User: The target is a protein with a 4Fe-4S ferredoxin-type domain.

Target sequence: MIINYGYTDGSGEYYIVIDTDKCDGCGECVPACPQNVLELAEDDYGDIVVKVRDEVKSKVSYVCLGFNPGCSKNEANCRSVCKHDVISHTW

Starting nanobody: EVQLVESGGGLVQPGGSLTLSCAASGSLSSFFFVAWYRQAPGKKRELVAGINIYGITVYMDSVKGRFTISRDNAKNSVYLQMNSLRAEDTAVYYCAAARRPLRRGSIDYWGQGTLVTVSS

In silico complex, binder last:
């Protein structure tokens, strides 16, 4: 299932996009985020998958550094450590 | 073919502890997901605790902080440490294993169950 965490406002479109069907629950992306945006949780099937933390999802543009403007500059980041391309950003 | 055999159930007073064990006849290292489920009379079977091949655990909300799932690959065994037991924990507990994520299938192997009764 593809889940979009975020919002659109007057300054832009800010979504972290997670494809849980690709997630094997390895958890490597969680410590790779310097802003602690992610956590592991049970989905509706009972599988362990990554999600955006509940306290972050209403403010993703303020907490997440974004991929292009931020984390793409780091060799290790939530997308680069994921073997299954689970996580993407609109920014 | 894998067989799962539970043990450690019994009668315990509220506030007590039990350790459930699940011995597998084959290698547990090949299973993507191993878990404990429970079923109380008149209720649906529910996930209590699970552990994936990476060692990541999940727990139902009512048992968080009281129950701990663990696995010992050398002994091909899975354990459920149950502390601070309550009457609502009374159920038959089942060991379960799946070769694939649950979204792509279902539990492949079930144990026979071990009864846990929490009563004063």
């Amino acid at each position: 299932m593809i889940i979009n965490y975020g919002y659109t406002d007057g300054s832009g479109e800010y979504y972290i996009v997670i494809d849980t069907d690709k997630c094997d629950g390895c958890g490597e992306c969680v410590p790779a985020c310097p802003q602690n945006v992610l956590e592991l949780a049970e989905d509706d099937y009972g599988d362990i998958v990554v999600k955006v933390r509940d306290e972050v999802k209403s403010k993703v543009s303020y907490v997440c550094l974004g991929f292009n403007p931020g984390c793409s500059k780091n060799e290790a980041n939530c997308r680069s450590v994921c073997k299954h391309d689970v996580i993407s950003h609109t920014w | 073919e894998v067989q799962l055999v539970e043990s450690g159930g019994g009668l315990v007073q509220p506030g007590g502890s039990l350790t459930l064990s699940c011995a597998a006849s084959g290698s547990l290292s090949s299973f993507f997901f191993v878990a404990w489920y429970r079923q109380a009379p008149g209720k649906k079977r529910e996930l209590v605790a699970g552990i994936n091949i990476y060692g990541i655990t999940v727990y139902m909300d009512s048992v968080k902080g009281r129950f701990t799932i663990s696995r010992d690959n050398a002994k091909n065994s899975v354990y459920l440490q149950m502390n601070s037991l309550r009457a609502e924990d009374t159920a038959v507990y089942y060991c379960a294993a799946a070769r694939r994520p649950l979204r792509r299938g279902s539990i492949d192997y079930w144990g026979q169950g071990t009864l846990v009764t929490v009563s004063s």

What does the site look like?

Expert: It joins two acidic stretches of the target, T20 to G27 and the strands and loop from L40 to V49, where L40, Y45 and I48 offer hydrophobic surface. Nothing here is measured: both the structures and the effects of substitutions are computed predictions.

User: In the binder's CDR2, V58 rests against target I48. What does V58->S do?

Expert: It is expected to help, and this variant becomes the incumbent, the design that further substitutions build on. Serine still touches I48. A small polar side chain may suit a spot near the target's acidic E42, though no new hydrogen bond appears.

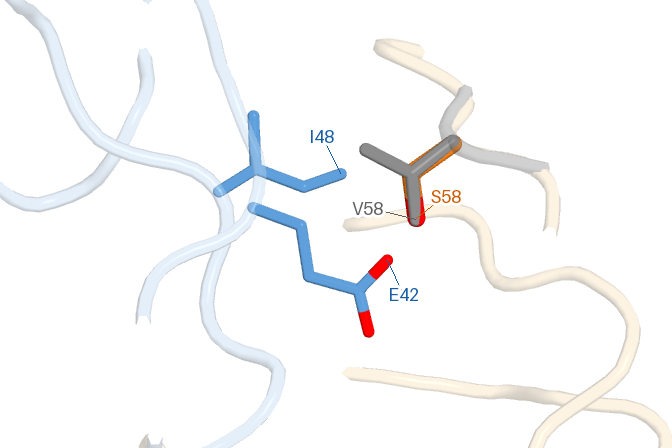
V58->S beside target E42 and I48, with the old side chain gray, the new one orange and target residues blue. Only one of the repeated predictions is pictured each time, with dashes for its possible hydrogen bonds; the discussion ignores those that don't recur across predictions.

User: What about R99->T, at a CDR3 position with no lasting target contact?

Expert: Computed binding is about the same, so R99 stays. Threonine does not engage the target either.

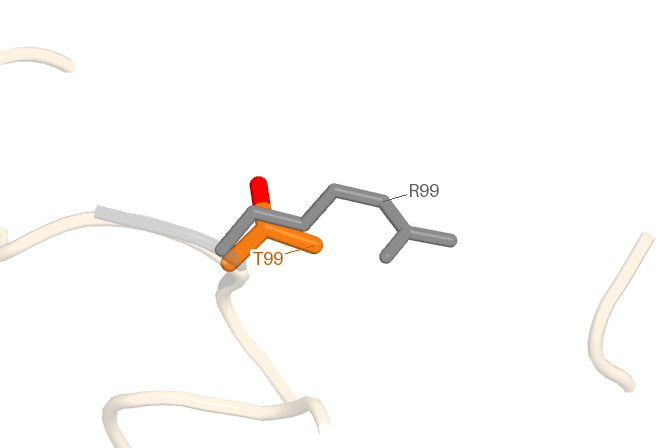
R99->T, with no target residue near enough to draw.

User: L102 in CDR3 lies against target Y45, G46 and D47, and its backbone hydrogen-bonds to D47. How does L102->Y fare?

Expert: It is strongly disfavored by the calculation, and leucine stays. No reliable pose emerges. The longer, rigid tyrosine may fit this target loop less well than branched leucine.

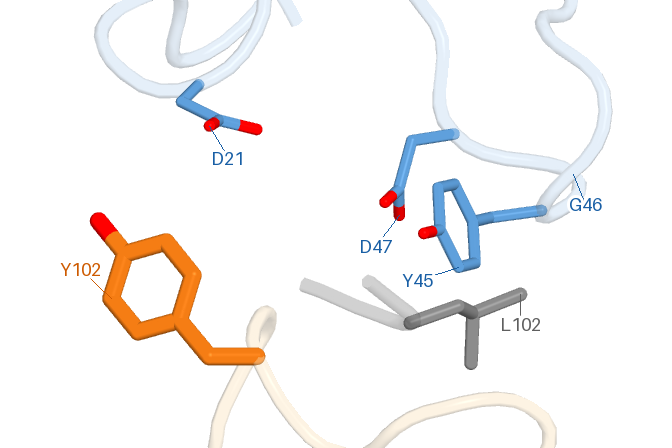
L102->Y laid onto the incumbent's pose, with target D21, Y45, G46 and D47.

User: And I56->H/R100->Q/S106->E? I56 in CDR2 touches target L40 and I48, while the two CDR3 residues have no stable contacts.

Expert: Computed binding goes up, and all three enter the incumbent. H56 keeps the L40 contact and hydrogen-bonds to the backbone of target C26, which isoleucine's side chain cannot do. Q100 and E106 stay unengaged. Histidine is a plausible cause, but this variant cannot separate the three.

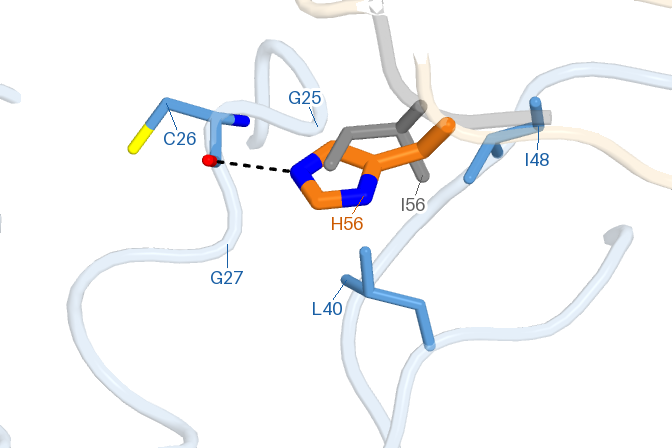
I56->H among target G25, C26, G27, L40 and I48.

User: Binder R99 still has no regular partner on the target. What does R99->T do in this background?

Expert: Predicted binding is again essentially unchanged, and the incumbent stands. Threonine gains no contact, suggesting that this positive charge matters little.

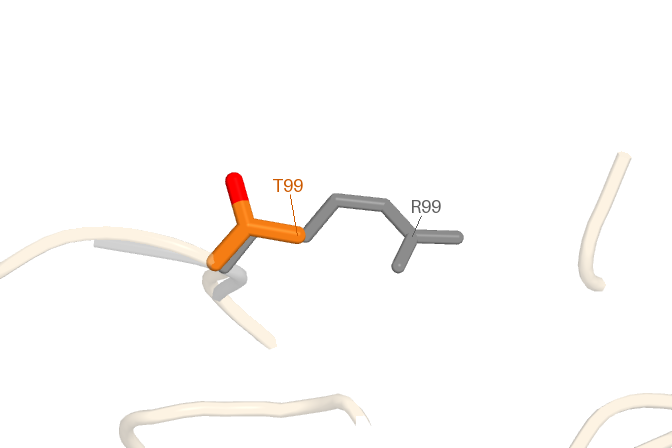
R99->T, with no target residue in drawing range.

User: G50 in CDR2 only grazes target I48. What happens with G50->A?

Expert: It is expected to hurt badly, so glycine remains. The nanobody cannot be placed with confidence. There may be no room for even a methyl group, or the backbone may need glycine's freedom.

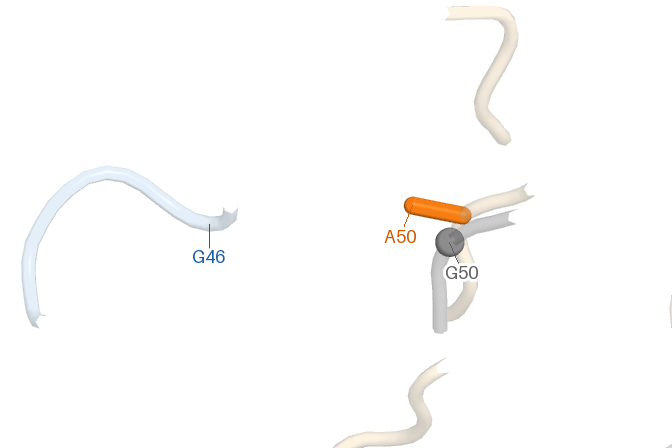
G50->A near target G46.

User: Binder H56 touches target L40 and bonds to the C26 backbone. What about reverting it alone, H56->I?

Expert: Computed binding goes down sharply, with no dependable pose, and H56 is kept. This isolates histidine's value in the incumbent, probably through its hydrogen bond. Isoleucine does support a pose alongside binder R100 and S106, so the penalty seems to depend on context.

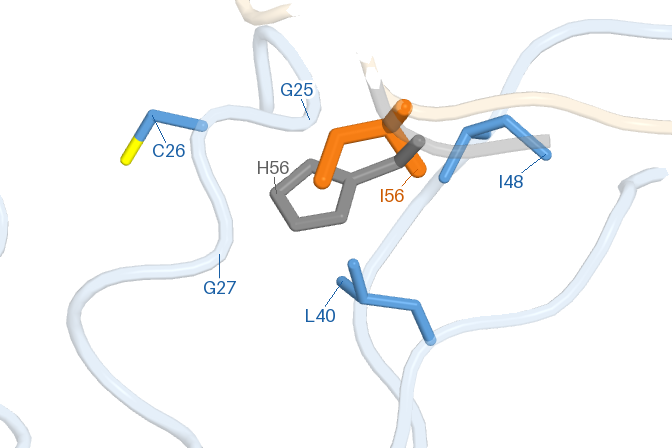
H56->I with target G25, C26, G27, L40 and I48.

User: Its neighbor T57 brushes target I48. How does T57->F compare?

Expert: It is far inferior by the score and is dropped. Phenylalanine also just brushes I48. Binder S58 gains contact with target E42, but binder N52 loses its I48 contact and its bond to the G25 backbone, and binder R103 loses its bond to the D21 backbone. The bulky ring may shift the whole fit.

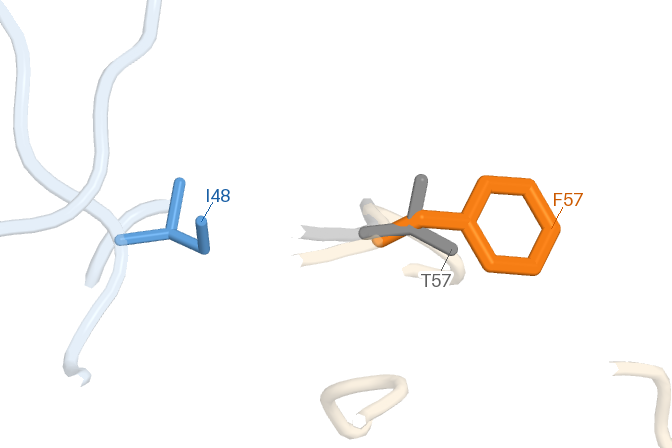
T57->F beside target I48.

User: I107 in CDR3 makes no consistent target contact. What does I107->P do?

Expert: The calculation favors it, and P107 joins the incumbent. Proline has no stable contact either, but F33 in CDR1 now meets target I48. Proline restricts the backbone, so it may hold CDR3 in a useful shape.

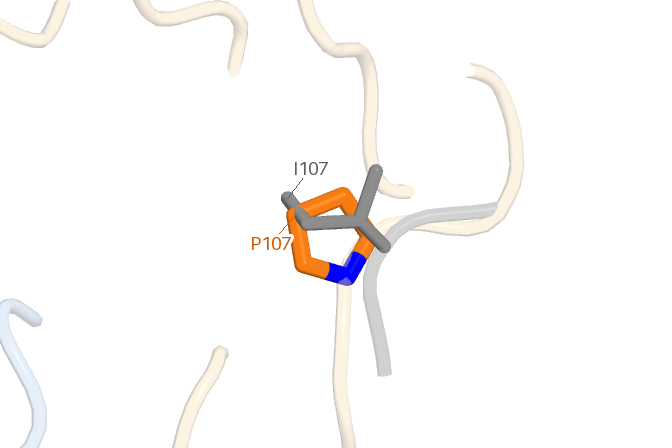
I107->P, with no target residue close enough to show.

User: What about L102->D, where the binder's leucine lies along target Y45, G46 and D47?

Expert: It is predicted to diminish binding greatly, and leucine is retained. No trustworthy pose results. Aspartate gives up hydrophobic surface and would likely be repelled by D47.

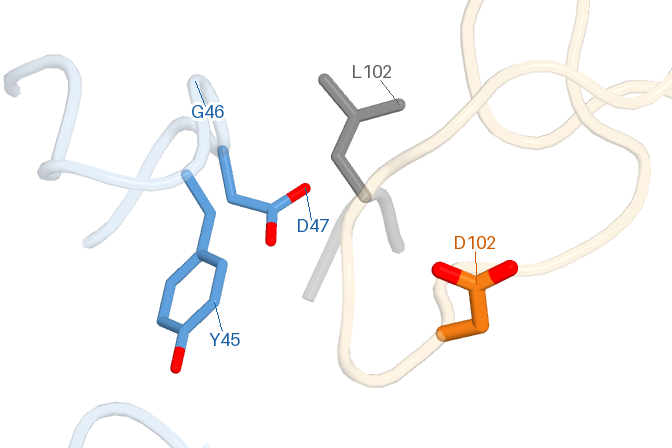
L102->D overlaid on the incumbent's pose, with target Y45, G46 and D47.

User: And F32->N/L102->N/R104->Y? F32 in CDR1 leans on target D24, L102 covers target Y45 to D47, and R104 in CDR3 now only skims target D21.

Expert: Computed binding goes down steeply, so none is adopted. The pose is uncertain. Losing two hydrophobic side chains and a positive charge near an acidic surface could each contribute.

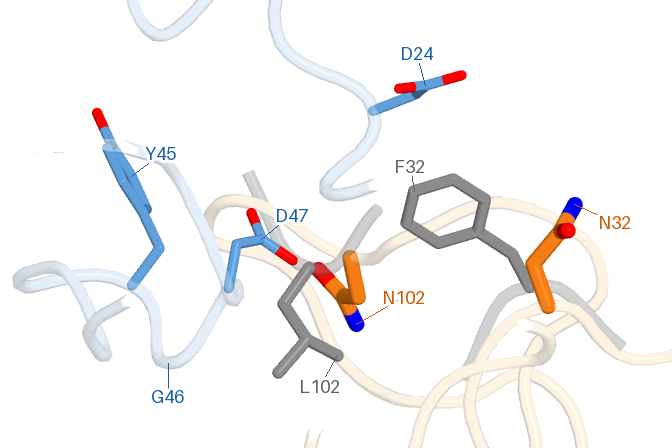
L102->N and F32->N laid onto the incumbent's pose, with target D24, Y45, G46 and D47.

User: How about Y54->V/L102->F/R103->Y? Y54 in CDR2 hydrogen-bonds to target D24 and lies over D24 to C26, and L102 covers target Y45 to D47. Binder R103 touches target D21 and Y45, bonds to the D21 and C23 backbones, and holds D47 by a salt bridge and a backbone hydrogen bond.

Expert: Together they are expected to hurt severely, and the incumbent holds. There is no credible pose to inspect. Valine cannot make Y54's hydrogen bond, nor tyrosine R103's salt bridge, but the blame cannot be assigned to one substitution.

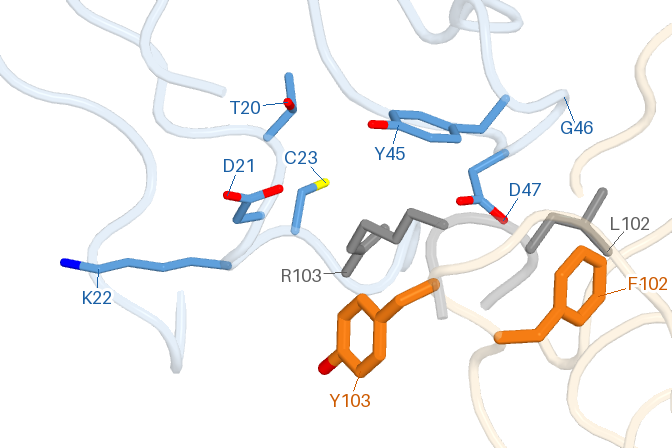
R103->Y and L102->F on the incumbent's pose, with target T20 to C23 and Y45 to D47.

User: P101 in CDR3 has only a glancing contact with target D47. What does P101->K do?

Expert: The calculation heavily disfavors it, so proline stays. Although lysine's charge complements the site, no reliable pose appears. Proline probably shapes the loop that presents binder L102 and R103.

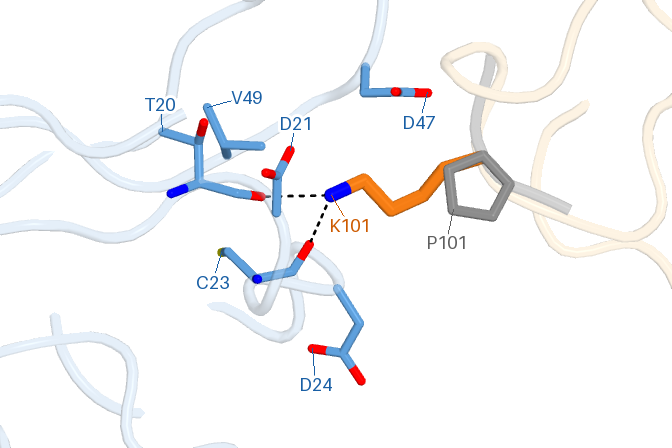
P101->K with target T20, D21, C23, D24, D47 and V49.

User: What if the leucine against target Y45, G46 and D47 becomes arginine, L102->R?

Expert: By the score, this variant is much inferior, and it is set aside. R102 keeps the backbone bond to D47 and bonds to the Y45 backbone, but leucine's packing disappears. Elsewhere, binder H56 and R104 gain bonds to the target's G25 and D21 backbones, respectively, and binder S58 reaches target E42. Meanwhile binder F33 leaves target I48, framework L47 leaves target G46, and binder N52 loses its bond to target G25. The new polar contacts apparently cannot replace the close packing.

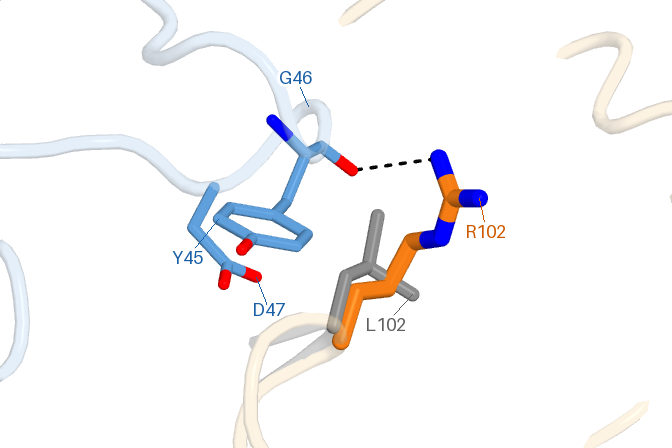
L102->R beside target Y45, G46 and D47.

User: And L102->F alone, replacing the leucine on that same stretch of target?

Expert: Computed binding falls a long way, and L102 remains. The variant has no convincing pose. Phenylalanine is hydrophobic too, so leucine's size and shape seem to matter as well.

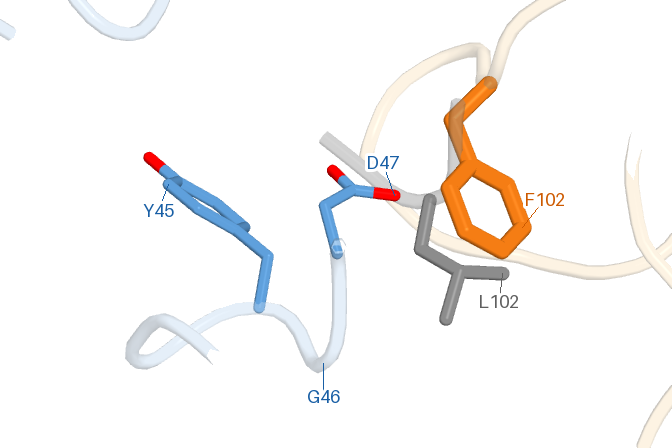
L102->F superimposed on the incumbent's pose, with target Y45, G46 and D47.

User: What about F32->R/H56->I/P101->Y? Binder F32 touches target D24, H56 bonds to target C26 and now touches both L40 and I48, and P101 grazes target D47.

Expert: The combination is predicted to diminish binding drastically and is not kept. Its placement is unresolved. The result fits the earlier losses at binder positions 56 and 101, and leaves the effect of F32->R unknown.

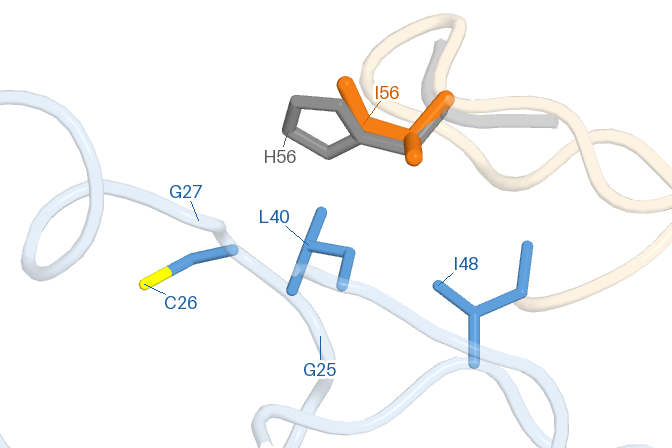
H56->I laid onto the incumbent's pose, with target G25, C26, G27, L40 and I48.

User: Binder P107 has no persistent target contact. How does P107->V fare?

Expert: It is expected to hurt, so proline is kept. Valine does not engage the target either, so direct contacts offer no explanation. Proline's advantage over both isoleucine and valine suggests an effect on loop shape.

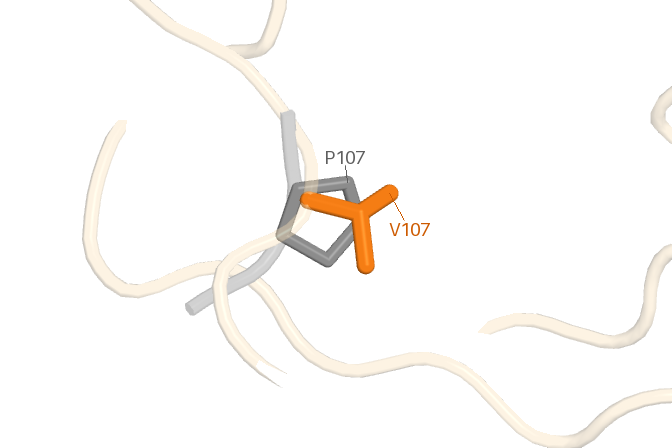
P107->V, with no target residue near enough to appear.

User: Which design is best overall?

Expert: The incumbent, carrying I56->H/V58->S/R100->Q/S106->E/I107->P, is far superior to the start by the score, with a moderately confident predicted interface.

Its sequence: EVQLVESGGGLVQPGGSLTLSCAASGSLSSFFFVAWYRQAPGKKRELVAGINIYGHTSYMDSVKGRFTISRDNAKNSVYLQMNSLRAEDTAVYYCAAARQPLRRGEPDYWGQGTLVTVSS

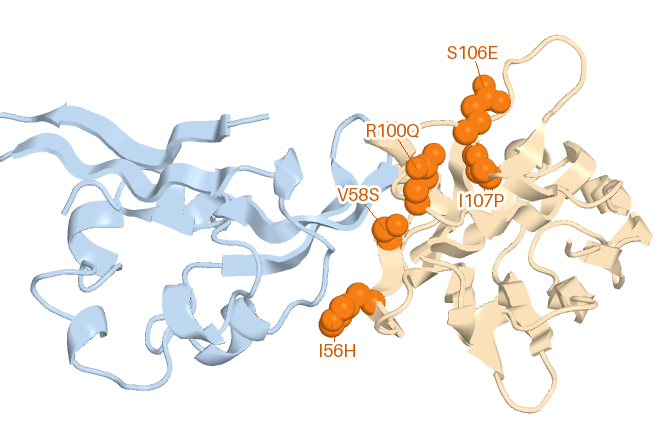
The whole final complex, target pale blue and binder pale orange, with side chains that differ from the start as orange spheres.

User: What does this target want from a binder?

Expert: The predictions favor close packing combined with hydrogen bonds to the target's exposed backbone. In CDR3, that means leucine at 102 against target Y45 to D47, beside an arginine at 103 that reaches target D21, C23 and D47. In CDR2, it means histidine at 56 for target C26, with N52 and Y54 bonding to target G25 and D24, and a small serine at 58 by target I48. The binder's hydrophobic F32, F33 and L47 complete the surface. Support for positions 56, 58 and 102 comes from single substitutions, while the others rest mainly on modelled contacts.

Around these, the predictions favor glycine at binder position 50 and prolines at 101 and 107. They disfavor aromatic or charged residues at 102, a bulky ring at 57, and trading established packing for extra polar contacts.